# Side-chain swaps in a nanobody against a bacterial nucleotidyl transferase domain

The target was a bacterial polymerase nucleotidyl transferase domain-containing protein: MPTPRPTDPILARFRTALAETYGDRLARAVLYGSRARGEAQPDSDYDIAVFLRDMPDRFVEMNRLADLGTAILYETGGVIHALPYPATTYDDVRMPLMHEIRAEGLDL

The starting binder was a nanobody (VHH): EVQLVESGGGLVQPGRSLTLSCAASGFTVSSYDMGWYRQAPGKQRELVAAILKGGTLYADSVKGRFTISRDNAKNSIYLQMNSLRPEDTALYYCAAYDNLDMEQYWGQGTQVTVSS

Modelled complex:
């Protein structure tokens, strides 16, 4: 008897927005922090790492992700904190944040 | 210029404790992700502990024995190492990461040797 994994509607909407915005450039999107650990309060932020296959200007992508997060905030009240990374960064053993993401993160 | 200076290493007997310190300059320790790494001879450098916006991380091999902490007034981080074992012998490095600029910084390391 399969039990479907509960899906947060805010995360589902953000995943759709990412897919529409980035298409094939989107390698991975990962929820981390308190919500990934199951420790979140109702008003906790959604911390998301967005991994892109091609990112010549990171600042452009930071602004684009902020615009997507603003749309989610207006529609749902949920607060998305999303930062972009080169796709190869997910496996970077020198970044402490990537250790957290690999250990506790949930793929969107 | 970002600088990280580790101290507090030494030779200790198994079961004893040490506190490592890392004094930072050129940035505020609360602004970056901070961590301790270690490298034993012939082995790869590995994460020991980190302090991030979302909390602390520990390698499985040190959980319950080591504690990372931050003192903003002294612009420093610390690693309290209790119940030391011979396998904890390594050169311990302080590291800082600016996730916005994708930059990382390393100290020179402080040697910890756990031996009878």

Residues are numbered sequentially along each chain, without an antibody numbering scheme. All structures and binding effects here were computed, and none should be taken as a laboratory result.

The target site combined a nonpolar stretch, M95, P96 and L97, with charged residues including R37, D47, R58, R94 and E100. The nanobody's CDR2 loop met P96, L97, H99 and E100 and reached R37 and D47. CDR3 lay against R58, Y85 and the stretch from R94 to P96, while framework residues Y37 and L47 touched target R94 and H99, respectively.

## A50M

The A50M mutant came out behind the starting design in the prediction. In CDR2, the methyl group of A50 had rested on target P96. With methionine the nanobody could not be placed reliably, so the new contacts were unknown, but a long side chain may have been too much for that space.

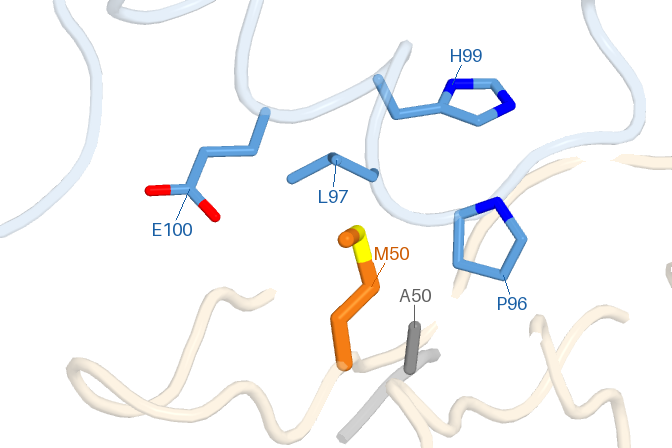
A50M is shown near target P96, L97, H99 and E100, with the old side chain gray, the new one orange and target residues blue. These views use one predicted model apiece and draw its polar contacts as dashes; the description keeps to bonds found in a majority of the models.

## L57N/Y97D

Swapping in L57N/Y97D reduced predicted binding. CDR2's L57 had lain against target H99 and E100, and CDR3's Y97 against M95 and P96. No dependable pose emerged. Both swaps removed nonpolar surface, a plausible cost, though neither could be blamed individually.

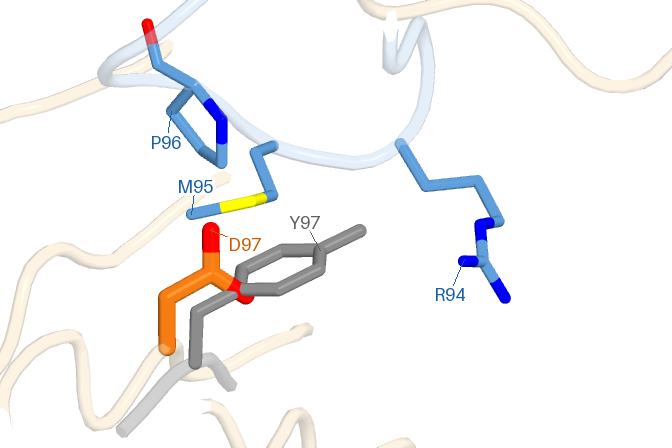
Y97D is shown beside target R94, M95 and P96.

## G54P

The predicted effect of G54P was negative. The backbone of this CDR2 glycine had hydrogen-bonded to target R37, and the mutant's placement was uncertain. Proline restricts backbone angles and may have disfavored the loop shape behind that bond.

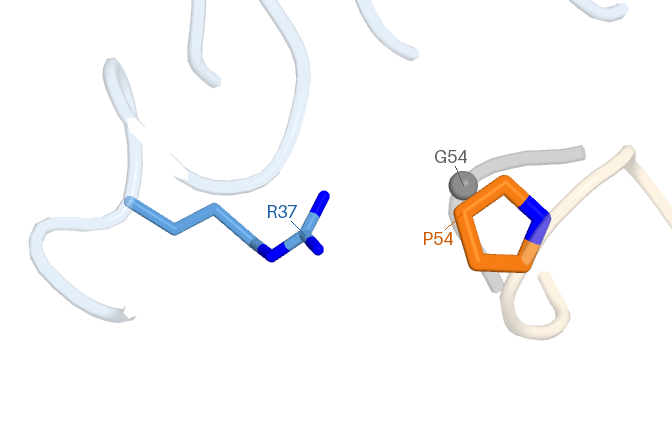
G54P is shown with target R37.

## L57N/N99Y

L57N/N99Y scored below the starting design. Binder L57 had contacted target H99 and E100, while the backbone of N99 in CDR3 had hydrogen-bonded to R58. Lost leucine packing or a bulky new ring could have been responsible, but there was no trustworthy structure to consult.

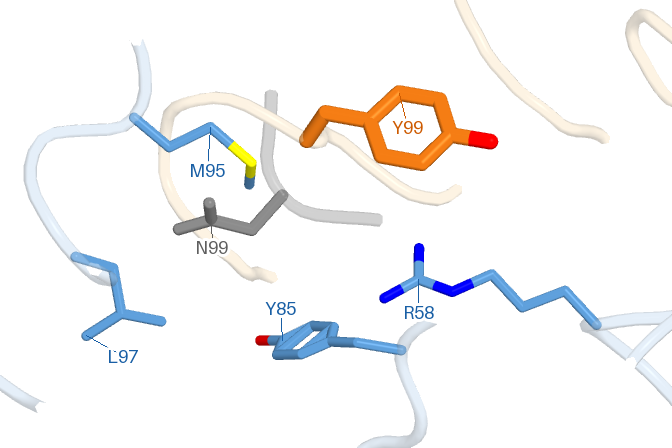
N99Y is shown among target R58, Y85, M95 and L97.

## L57Y/M102G

Predicted binding was reduced by L57Y/M102G. The first swap enlarged the residue facing target H99 and E100. The second removed a CDR3 side chain that had touched target R58, Y85, P86 and T89. The mutant had no clear binding pose, and either change might have hurt.

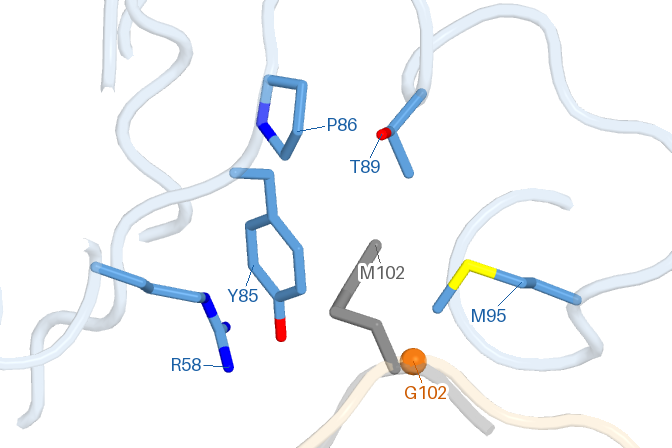
M102G, laid onto the earlier design's pose, is shown with target R58, Y85, P86, T89 and M95.

## L100Q

L100Q left predicted binding essentially unchanged. This CDR3 side chain traded contact with target L83 for M62, while its backbone kept a hydrogen bond to R58. A bond made through the backbone can survive a change of side chain, which may explain the tolerance. The starting design remained the best design so far.

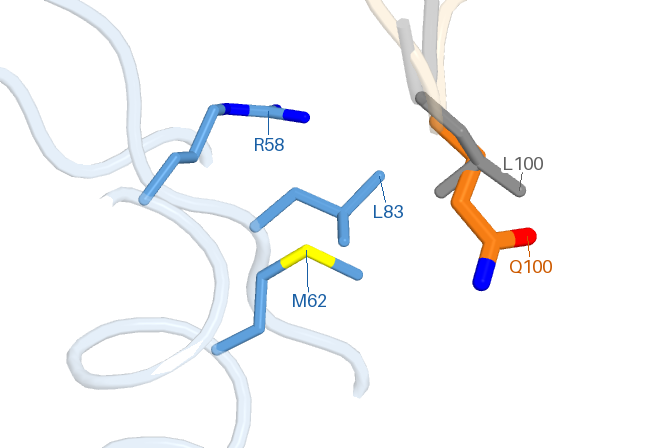
L100Q is shown near target R58, M62 and L83.

## G55N

G55N came out far ahead in the prediction. The CDR2 glycine had made no lasting target contact, whereas asparagine lay against target R37 and E100 and hydrogen-bonded to target E100 and E104. Its amide can donate hydrogen bonds to carboxylates, which probably outweighed the contacts lost between binder M102 and target T89 and between binder Q104 and target R94. This mutant became the best design so far.

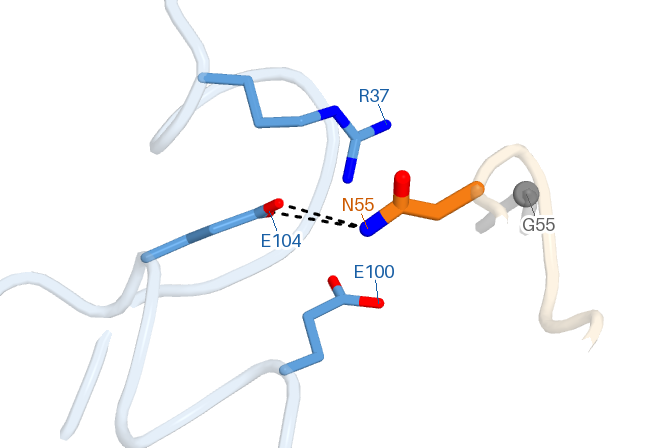
G55N is shown with target R37, E100 and E104.

## G54A

Added to the G55N design, G54A scored below it. Alanine preserved the backbone hydrogen bond to target R37, so the contacts did not explain the loss. The loop may favor backbone angles that glycine adopts most easily.

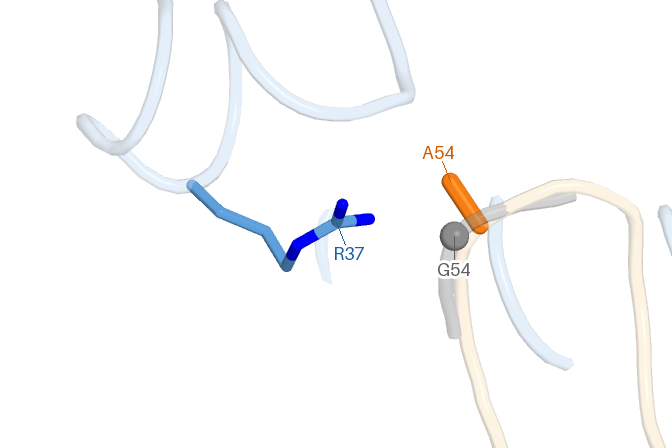
G54A is shown beside target R37.

## L100V/Q104E

Predicted binding improved with L100V/Q104E, both in CDR3. Valine kept the backbone bond to target R58 but lacked the contact with M62 that leucine had made in this background. Binder Q104 had hydrogen-bonded to the backbone of target R94, and glutamate instead formed a salt bridge with that arginine. Charge pairing was a plausible source of the gain, although Q104E was never tested alone. Both swaps were carried forward with G55N.

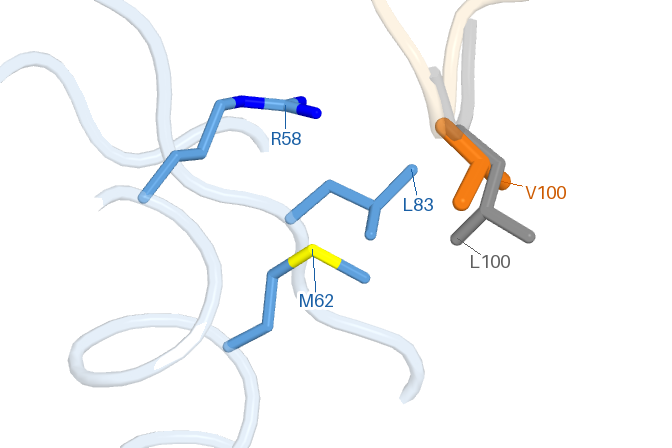
L100V is shown near target R58, M62 and L83.

## G54A on the G55N/L100V/Q104E design

In this background, G54A again had a negative predicted effect. The backbone bond to target R37 survived as before. Together with the proline mutant, this suggested a need for glycine's flexibility or small size.

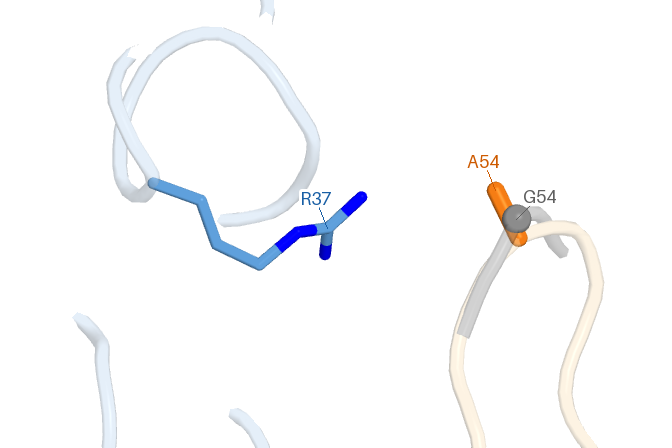
G54A is shown with target R37.

## N99Q

N99Q fell behind the best design so far in the prediction. Binder N99 had touched target M95 and L97 while its backbone bonded to R58. The longer glutamine retained the R58 and L97 contacts and added a hydrogen bond to target Y85, but left M95. The added bond apparently did not compensate for the altered fit.

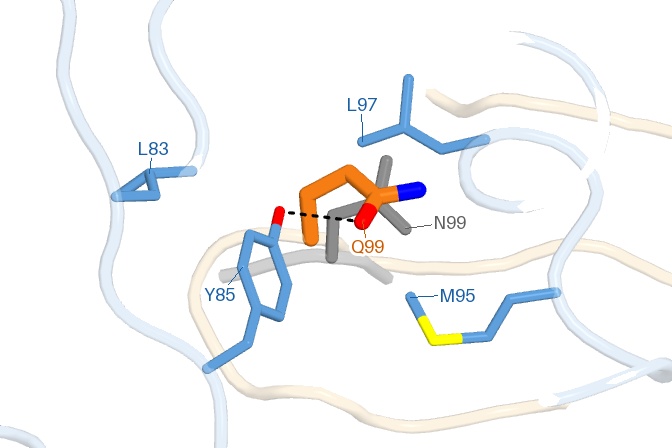
N99Q is shown among target L83, Y85, M95 and L97.

## N99D

With N99D, predicted binding was reduced. Aspartate kept the backbone bond to target R58 and both touched and hydrogen-bonded to Y85, but lost M95 and L97. It is nearly the same size as asparagine, so its charge may have suited those nonpolar neighbors poorly.

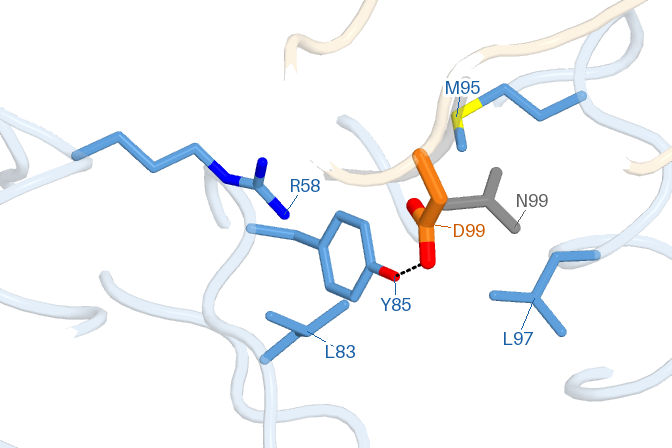
N99D is shown with target R58, L83, Y85, M95 and L97.

## Y97L

The Y97L mutant scored below the best design so far. Leucine touched target M95 and P96 just as tyrosine had, so the contacts alone gave no reason. A flat aromatic ring may cover methionine and proline better than a branched side chain does.

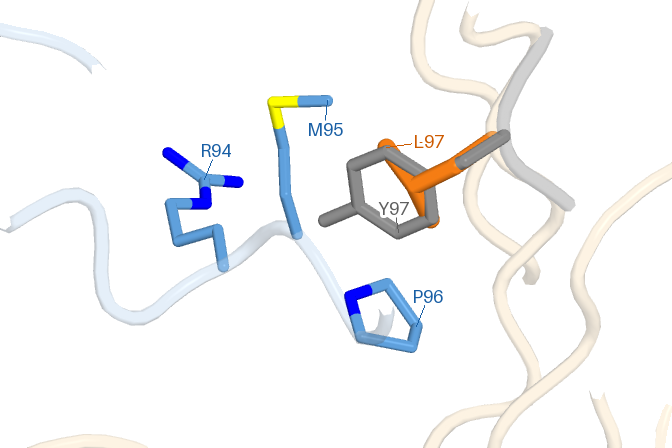
Y97L is shown beside target R94, M95 and P96.

## N99M

For N99M, the predicted effect was negative. Methionine preserved the backbone bond to target R58 and the contacts with M95 and L97, and also reached Y85. Elsewhere, D33 in CDR1 lost contact with target P96. Glutamine, aspartate and methionine had all engaged Y85 without benefit, suggesting that a short, neutral side chain fitted best.

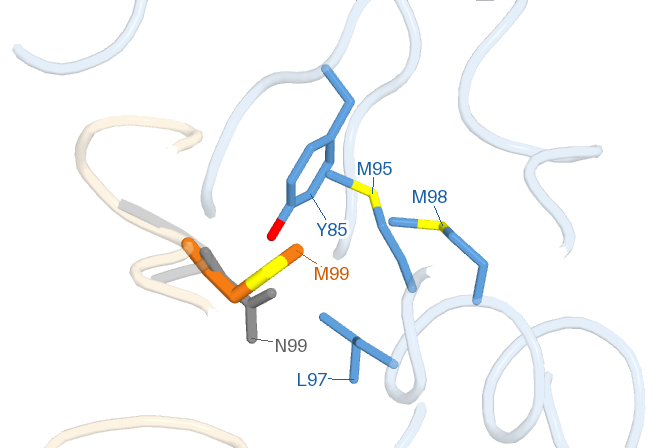
N99M is shown among target Y85, M95, L97 and M98.

## K53H/Y97L

K53H/Y97L came out far behind in the prediction. K53 in CDR2 had formed a salt bridge with target D47, whereas histidine, shorter and mostly uncharged, made no stable contact. The binder's new leucine still touched target M95 and P96. Because Y97L alone had cost less, the lost salt bridge probably accounted for the additional drop.

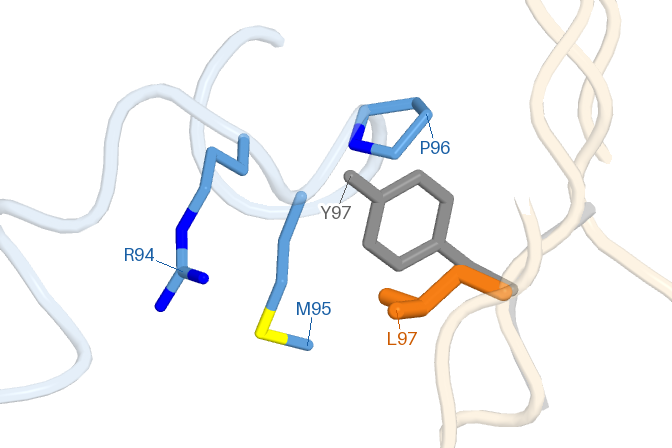
Y97L is shown with target R94, M95 and P96.

## Y97F

Y97F improved predicted binding. Phenylalanine maintained tyrosine's contacts with target M95 and P96 and added one with R94. Removing the hydroxyl while keeping the ring may have allowed a closer fit against this stretch. The swap joined the best design so far.

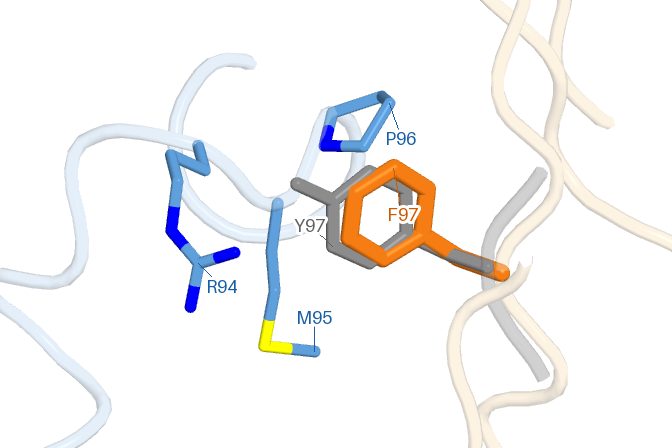
Y97F is shown beside target R94, M95 and P96.

## V100L

Restoring leucine with V100L left predicted binding about the same. The backbone bond to target R58 persisted and the contact with M62 returned. This neutral reversal supported the inference that Q104E had driven the earlier paired gain. Valine was retained.

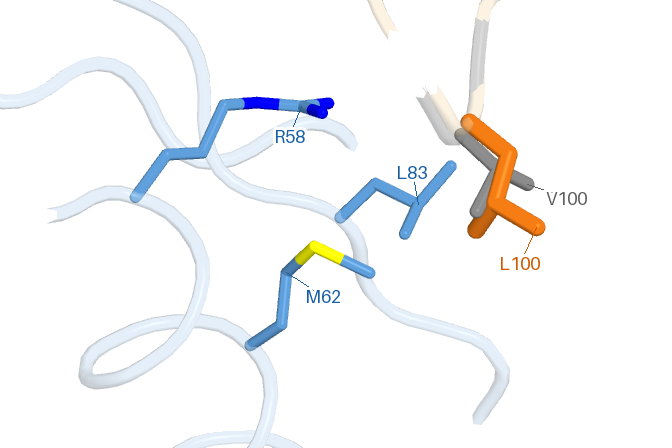
V100L is shown near target R58, M62 and L83.

## The final design and what the target favored

The best design overall carried G55N/Y97F/L100V/Q104E and came out far ahead of the start, with a confidently predicted interface: EVQLVESGGGLVQPGRSLTLSCAASGFTVSSYDMGWYRQAPGKQRELVAAILKGNTLYADSVKGRFTISRDNAKNSIYLQMNSLRPEDTALYYCAAFDNVDMEEYWGQGTQVTVSS

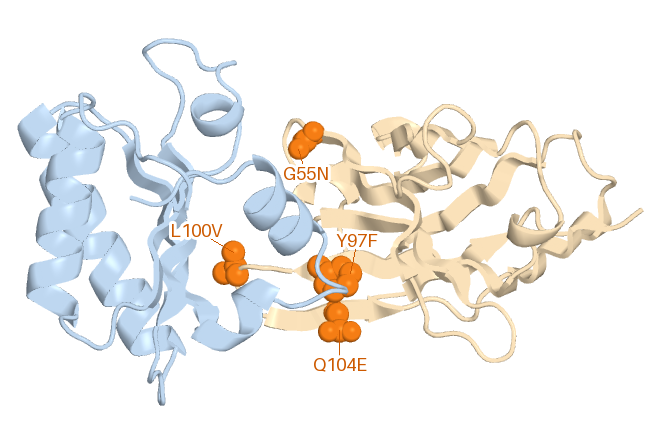
The final complex is shown with the target pale blue, the binder pale orange and side chains that differ from the start as orange spheres.

In CDR2, the predictions favored lysine at 53 to pair with target D47, glycine at 54 beside R37, and asparagine at 55 to hydrogen-bond with target E100 and E104. Small alanine at binder position 50 suited target P96.

In CDR3, they favored an aromatic ring at 97, preferably phenylalanine, against target R94, M95 and P96, along with asparagine at 99 and probably glutamate at 104 opposite target R94. Binder position 100 bonded to target R58 through its backbone and tolerated leucine, valine or glutamine. Binder L57 and M102 supplied packing, but were changed only in double mutants, so their individual requirements remained uncertain.

The predictions argued against a long side chain at binder position 50, losing the positive charge at 53, replacing glycine at 54, removing the ring at 97, and adding length or negative charge at 99.